The target here is Prostate and testis expressed protein 2, from Boreoeutheria, a small cysteine-rich protein; the sequence used may be only one domain of it.

Target sequence: MFVLVMICLFCQYWGVLNELEEEDRGLLCYKCKKYHLGLCYGIMTSCVPNHRQTCAAENFYILTKKGQSMYHYSRLSCMTNCEDINFLSFERRTELICCKHSNYCNLPMGL

The starting design is a 63-residue minibinder.

Starting sequence: MEKLNIDNYQFIFYRKEFYEEVYEAYKSGELPREFKDKDKDEVLRIFYRKFYGQGFNVAIRRL

Co-folded model of the target and the binder:
Amino acid sequence: MFVLVMICLFCQYWGVLNELEEEDRGLLCYKCKKYHLGLCYGIMTSCVPNHRQTCAAENFYILTKKGQSMYHYSRLSCMTNCEDINFLSFERRTELICCKHSNYCNLPMGL
Amino acid sequence: MEKLNIDNYQFIFYRKEFYEEVYEAYKSGELPREFKDKDKDEVLRIFYRKFYGQGFNVAIRRL
């Protein structure tokens, strides 16, 4: 008898559908290809993250010979599987900052 | 992909030979063993200055 298995699969499917519907309720993120000192070079728009995304700020730095980070610019987006992490590659650093606590939370502070 | 945890920081290596070099430096005491009192910028600077000439990619996150 497979009735219990079908019921469990149905319950799992139903729960996933409800979760997706609730995620449509209104987080908005900034979207900008190059953001620097309060200005988007190009067009500042918004995006709506899906359930696997958050608001994201990618802060790009150039590293000096002493290893000090010199801010260059930011990219603002909705990002899938965003994690708070830093990448070092050659003389560059990328700082990834993720948030979903409020609309437009991915505005870089103090940069 | 190899990972090394030192205190509350995780280093993620995309090249195994670089991981092995960093791990040997850690075992020998050439890297600090205590990172808990250091913010991300200081940890990045220490690591960068030690391994700068090697040109390897690494990801660093606070646990």
């Amino acid at each position: 008898m497979f009735v219990l298995v079908m019921i469990c699969l149905f319950c799992q499917y139903w729960g996933v559908l409800n979760e997706l519907e609730e995620e449509d309720r209104g987080l908005l993120c900034y979207k900008c290809k190059k953001y620097h000192l309060g200005l988007c070079y190009g067009i500042m728009t918004s995006c709506v993250p899906n359930h696997r995304q958050t608001c994201a700020a990618e802060n790009f730095y150039i590293l000096t010979k002493k290893g000090q980070s010199m801010y260059h610019y930011s990219r603002l987006s909705c990002m899938t599987n965003c994690e708070d992490i830093n990448f070092l590659s050659f003389e560059r650093r990328t700082e990834l900052i993720c948030c979903k606590h409020s609309n437009y939370c991915n505005l870089p502070m103090g940069l | 992909m190899e990972k090394l945890n030192i205190d509350n920081y995780q280093f993620i290596f995309y090249r195994k030979e670089f991981y092995e070099e960093v791990y040997e430096a850690y075992k020998s005491g050439e890297l600090p063993r205590e990172f808990k009192d250091k913010d991300k910028d200081e940890v990045l600077r220490i690591f960068y200055r030690k391994f700068y000439g090697q040109g390897f990619n690494v990801a660093i996150r606070r646990l």

Every structure and every effect on binding described here was computed by a structure prediction model, not measured at the bench.

In its predicted pose, the binder uses two main surfaces. Its third strand runs along a strand of the target: V58 and I60 form backbone hydrogen bonds with the target's L88 and N86, A59 rests against I85 and F87, and R61 pairs with E83. Its third helix covers the neighboring surface. There, K40 and D41 form salt bridges with E95 and R93, L44 and F47 lie against L88, and Y48 reaches L63 and G67. Y52, in the loop after the helix, meets E91. Mutations are tried one at a time, each on the best sequence so far, which I call the parent sequence.

Pick the right word for the I60D variant's binding: stronger or weaker?

Result: Weaker, by prediction, so the parent sequence stays. I60 sits in the binder's third strand, where its backbone bonds with the target's N86. With aspartate there, the model no longer settles on a confident pose, so there are no new contacts to read. A likely reason is that a charged side chain is a poor replacement for a greasy one beside the target's L88.

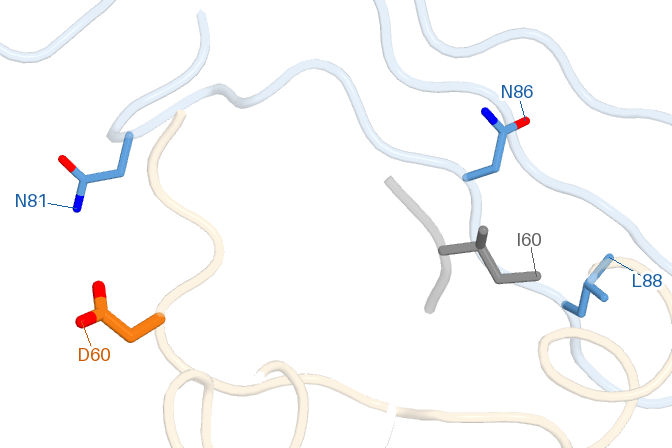
I60D laid onto the earlier design's pose, near target residues N81, N86 and L88, with the old side chain gray, the new one orange and the target blue. Dashes in these pictures mark polar contacts in a single prediction; the text goes by what most predictions agree on, which may be fewer bonds.

If we swap in the R61W variant, does the binder hold onto the target any differently?

Result: Yes, it is predicted to lose hold, and the parent sequence is unchanged. R61, near the end of the same strand, forms a salt bridge with the target's E83 and rests on I85. The tryptophan version gives no trustworthy pose. Tryptophan is large and uncharged, so it cannot replace the charge pairing with E83, which probably contributes to the loss.

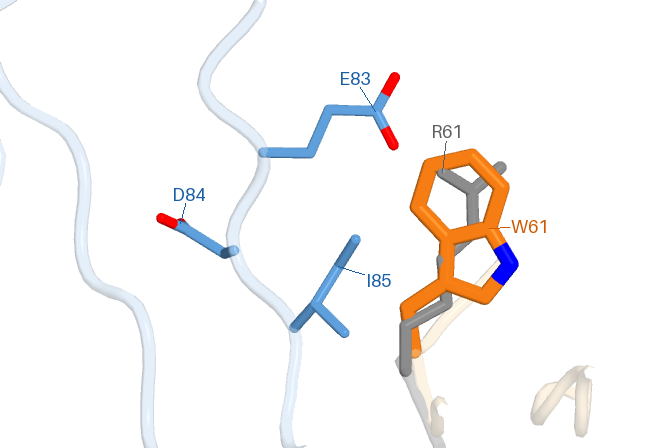
R61W beside target residues E83, D84 and I85.

Should I expect Y52W to boost binding?

Result: No, expect no real change; the prediction is about equal, and the parent sequence stays. In the loop after the helix, Y52 hydrogen-bonds to the target's E91 and lies against it. W52 gives that up and rests on K65 instead, while I60 picks up contact with L88. One large aromatic ring seems able to stand in for the other here, even with different neighbors.

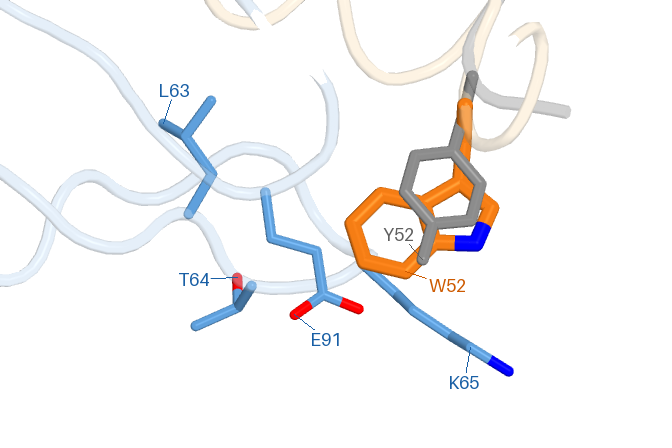
Y52W among target residues L63, T64, K65 and E91.

Pick the right word for the F56I variant's binding: stronger or weaker?

Result: Stronger, the model predicts, and F56I joins the parent sequence. Residue 56 lies in the loop leading into the third strand, and both phenylalanine and isoleucine only graze the target's L88. The one recorded gain is elsewhere, where Y48 now touches E91. These contacts don't really explain the improvement.

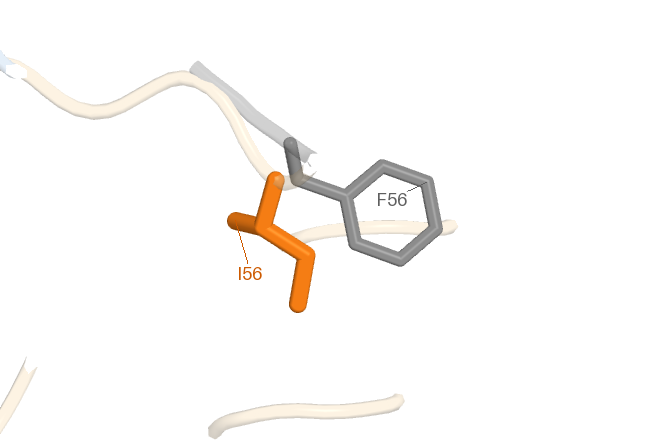
F56I in its loop, with no target residue close enough to be drawn.

If we swap in the R45D variant, does the binder hold onto the target any differently?

Result: Yes, it is expected to hold less well, so the parent sequence keeps its arginine. R45, on the third helix, lies against the target's G67. D45 keeps that contact and even adds a hydrogen bond to S69, so the local picture doesn't account for the decline. Farther away, Y48 loses E91 and N57 loses its hydrogen bond and packing with S89. Those losses may matter, though a cause isn't established.

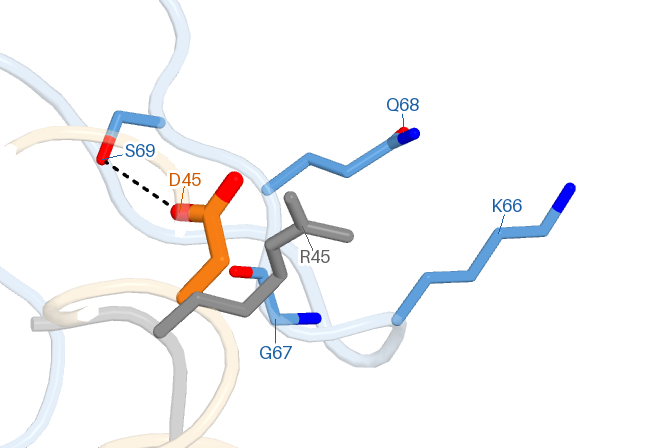
R45D near target residues K66, G67, Q68 and S69.

Should I expect Y48I to boost binding?

Result: Yes, a large boost is predicted, and Y48I enters the parent sequence. Y48 faces the target from the third helix, touching L63, G67 and E91. I48 keeps L63 and G67, trades E91 for L88, and leaves room for a busier interface: F47 now meets L88, and Y52 reaches L63 and T64. A plausible reading is that a compact, greasy side chain suits the patch around L63 and L88 better than a bulky one carrying a hydroxyl.

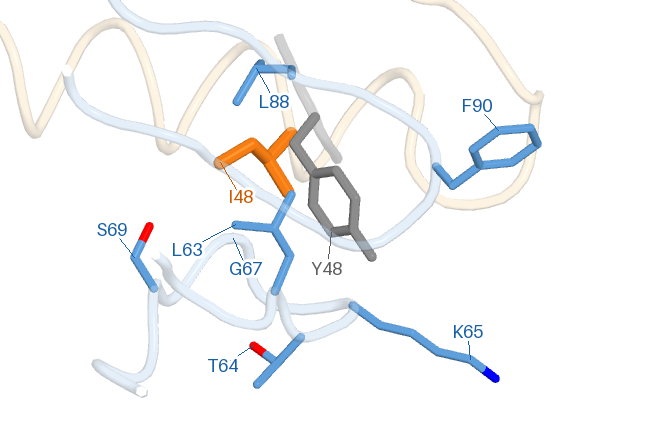
Y48I among target residues L63, T64, K65, G67, S69, L88 and F90.

Pick the right word for the I60Q variant's binding: stronger or weaker?

Result: Weaker, and by a wide margin in the prediction; the parent sequence stays. I60 now rests on the target's L88 as well as bonding through its backbone to N86. Glutamine leaves the model without a confident pose, as aspartate did at this position. Glutamine is uncharged, so polarity itself, not just negative charge, appears unwelcome here.

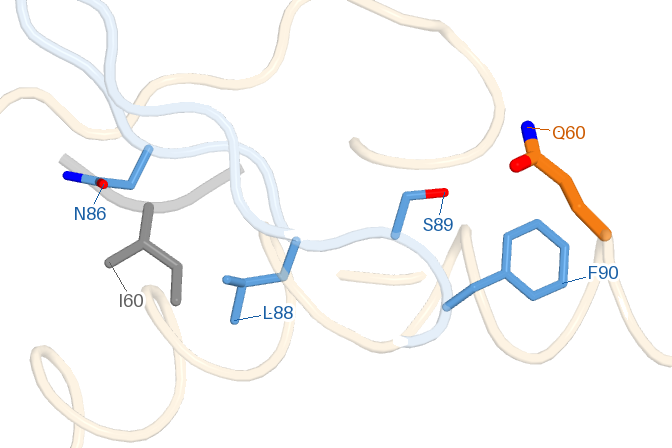
I60Q laid onto the earlier design's pose, near target residues N86, L88, S89 and F90.

If we swap in the L44V variant, does the binder hold onto the target any differently?

Result: Not really; predicted binding is about the same, and the parent sequence stays. L44, on the third helix, lies against the target's N86 and L88. V44 keeps both and adds R93. Elsewhere the changes are mixed: K40 gains a salt bridge with D84, but D41 sits near the like-charged E95 and A59 loses I85. Valine is slightly smaller but still greasy, which may be why it serves about as well.

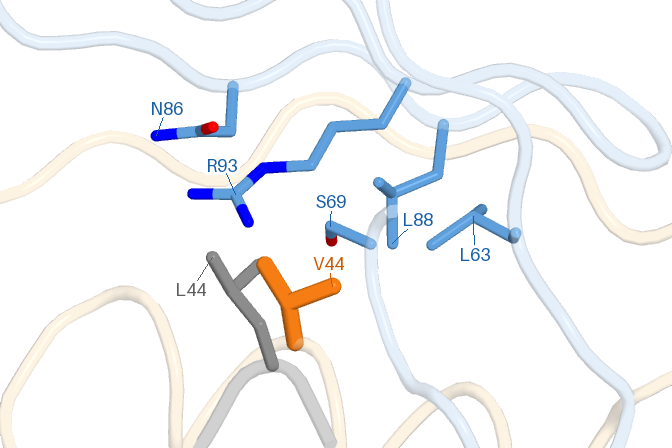
L44V near target residues L63, S69, N86, L88 and R93.

Should I expect A59D to boost binding?

Result: No, expect a steep decline, according to the model; the parent sequence keeps its alanine. A59 is a small side chain in the third strand, tucked against the target's I85 and F87. D59 keeps only F87. Y52 gains a hydrogen bond to E91, but that doesn't rescue the prediction. Putting a negative charge against two greasy residues is the likely problem.

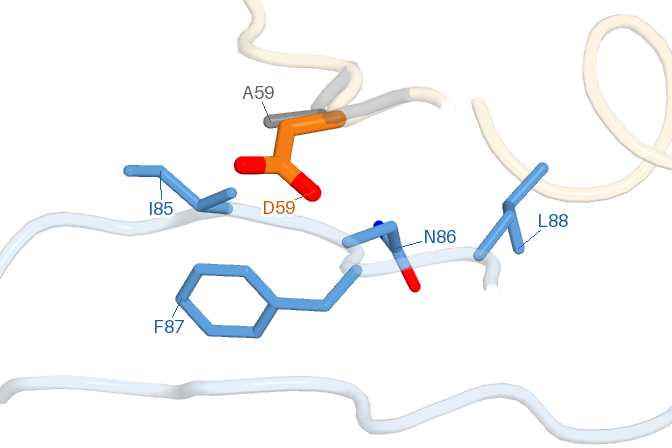
A59D beside target residues I85, N86, F87 and L88.

Pick the right word for the L44E variant's binding: stronger or weaker?

Result: Weaker, and far weaker by prediction, so the parent sequence is unchanged. On paper E44 looks busy, with a hydrogen bond to the target's N86 and a salt bridge with R93. But it gives up L88, and nearby F47 loses L88, R45 loses G67 and R49 loses K66. The new polar contacts apparently don't repay the loss of greasy contact.

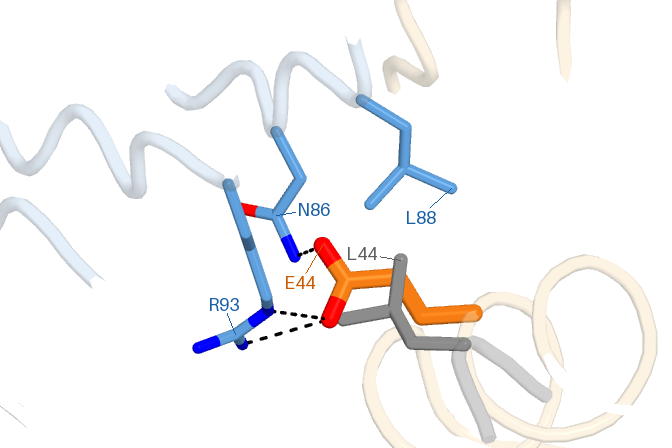
L44E near target residues N86, L88 and R93.

If we swap in the L44T variant, does the binder hold onto the target any differently?

Result: Yes, it is predicted to lose much of its hold, and the parent sequence stays. T44 still touches the target's N86 and L88, adds R93 and hydrogen-bonds to N86. Yet F47 loses L88 and A59 loses I85. Threonine is close to valine in size, and valine does about as well as leucine here, so the added polarity is the likelier fault.

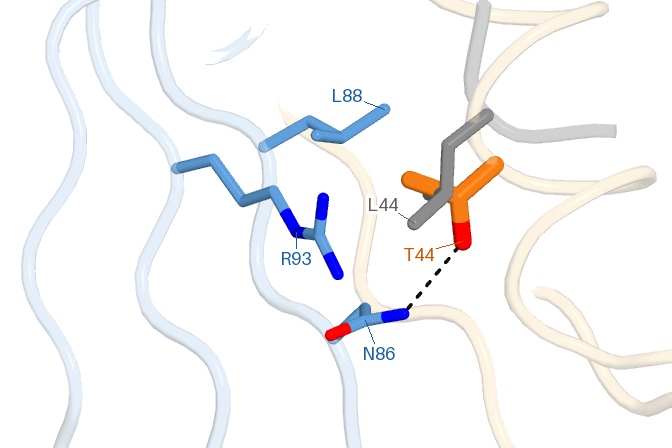
L44T near target residues N86, L88 and R93.

Should I expect Y52V to boost binding?

Result: No, expect a large drop in the predictions; the parent sequence keeps tyrosine. Y52 now spreads across the target's L63, T64, K65 and E91. V52 loses T64, and F47 loses L88. Valine is much smaller and has no aromatic ring, so it probably fills this site poorly.

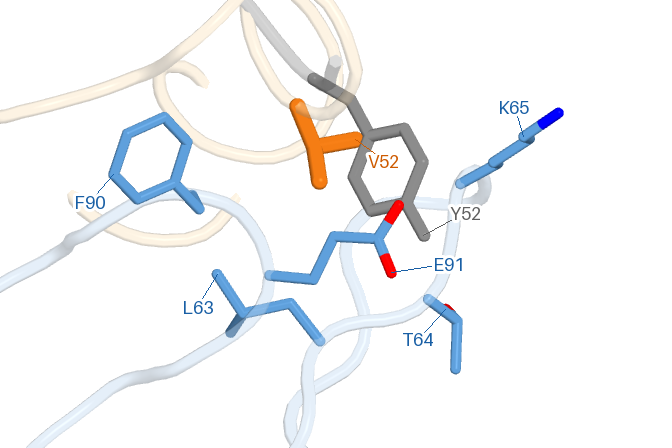
Y52V among target residues L63, T64, K65, F90 and E91.

Pick the right word for the I56R variant's binding: stronger or weaker?

Result: Weaker, with a large predicted loss, so the parent sequence stays. I56 only brushes the target's L88. R56 comes loosely near L88, S89 and F90 without settling on any of them, and N57 loses its packing on S89. A long, charged side chain is probably a poor match for neighbors such as L88 and F90.

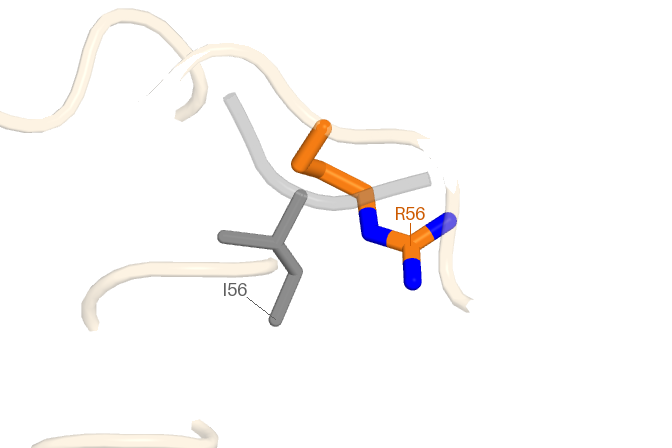
I56R in its loop, with no target residue close enough to be drawn.

If we swap in the L44A variant, does the binder hold onto the target any differently?

Result: Yes, its predicted hold is far poorer, and the parent sequence is unchanged. A44 loses both N86 and L88 on the target, touching only R93. F47 also loses L88, R49 loses K66 and A59 loses I85, while K40 gains a salt bridge with D84. Alanine is greasy enough but likely too short to cover this spot.

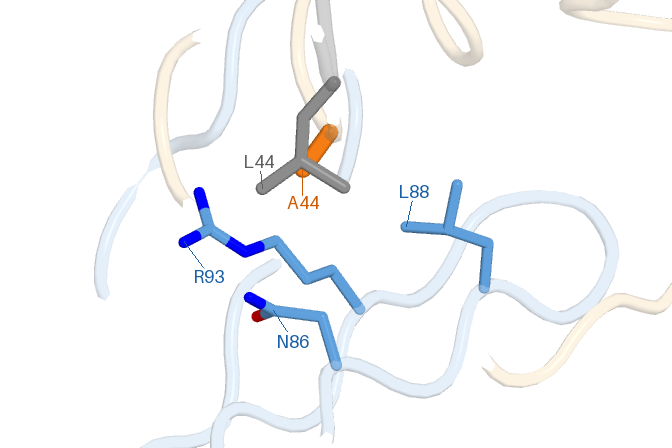
L44A near target residues N86, L88 and R93.

Should I expect D41L to boost binding?

Result: No, expect a decline, the model says; the parent sequence keeps its aspartate. D41, on the third helix, forms a salt bridge with the target's R93. L41 only skims that arginine, and leucine has no charge to offer it. Losing the pairing is the simplest explanation.

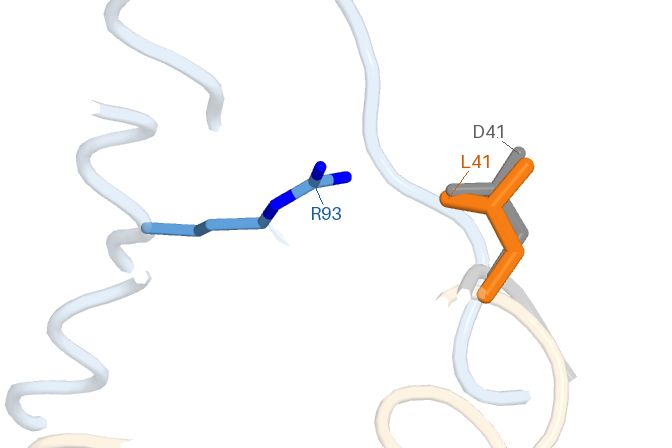
D41L beside target residue R93.

Pick the right word for the Y52L variant's binding: stronger or weaker?

Result: Weaker, by prediction, and the parent sequence stays. L52 holds L63 and E91 on the target but drops T64 and K65. I56 gains contacts with L88 and F90, while F47 loses L88 and N57 loses S89. Leucine is greasy but lacks the broad aromatic ring, which fits the idea that this site favors one.

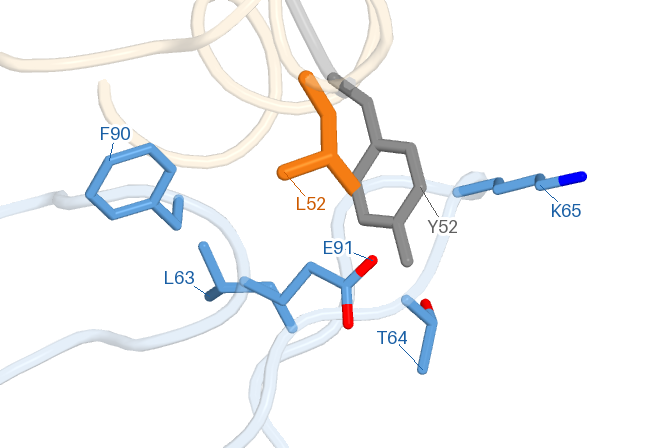
Y52L among target residues L63, T64, K65, F90 and E91.

If we swap in the P32D variant, does the binder hold onto the target any differently?

Result: Yes, it is predicted to hold on better, and P32D joins the parent sequence. Residue 32 is in the binder's second helix and has no steady contact with the target before or after. Elsewhere, I56 gains packing on L88 and a backbone hydrogen bond with F90, while L44 loses L88 and N57 loses S89. With gains and losses both at a distance, the contacts leave the reason open.

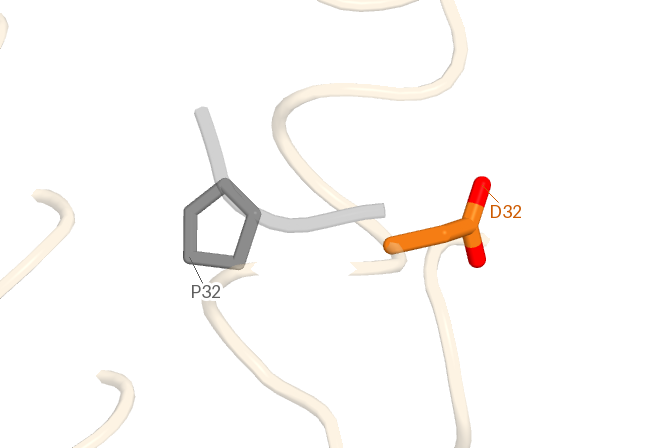
P32D with the old binder laid onto the new pose, and no target residue close enough to be drawn.

The best design overall is therefore the parent sequence carrying F56I, Y48I and P32D, predicted to bind far better than the starting design, in a confident pose.

Final sequence: MEKLNIDNYQFIFYRKEFYEEVYEAYKSGELDREFKDKDKDEVLRIFIRKFYGQGINVAIRRL

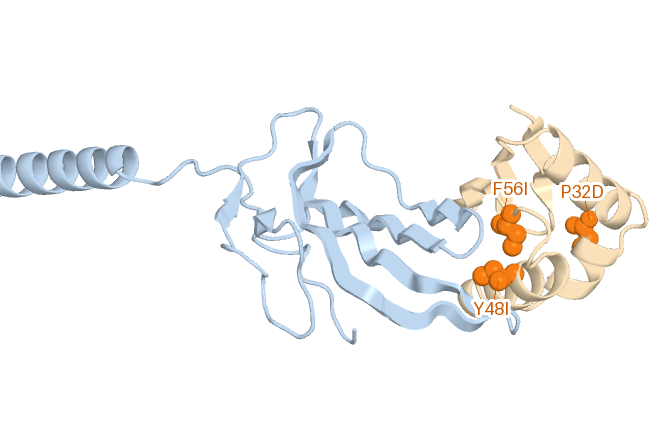
The whole final complex, with the target pale blue, the binder pale orange and the side chains that differ from the start shown as orange spheres.

So what does this target want from a binder? The predictions favor a strand laid along the target's I85 to L88 stretch, with a greasy residue at 60, a small uncharged one at 59 and an arginine at 61 to meet E83. Polar replacements at 60 and a charge at 59 are best avoided.

On the helix, the predictions favor isoleucine at 48, against L63, G67 and L88, and leucine or valine at 44; there, alanine seems too small, while threonine and glutamate seem too polar. An acid at 41 suits R93, and arginine at 45 is preferred over aspartate, though the contacts don't say why.

In the loop, position 52 calls for a large aromatic side chain near L63, K65 and E91, and 56 for isoleucine over phenylalanine or arginine. The gain from aspartate at 32 is a reminder that a residue away from the interface can matter too, even when the reason stays unclear. A new polar contact doesn't guarantee a better prediction, especially when it replaces greasy contact around L88.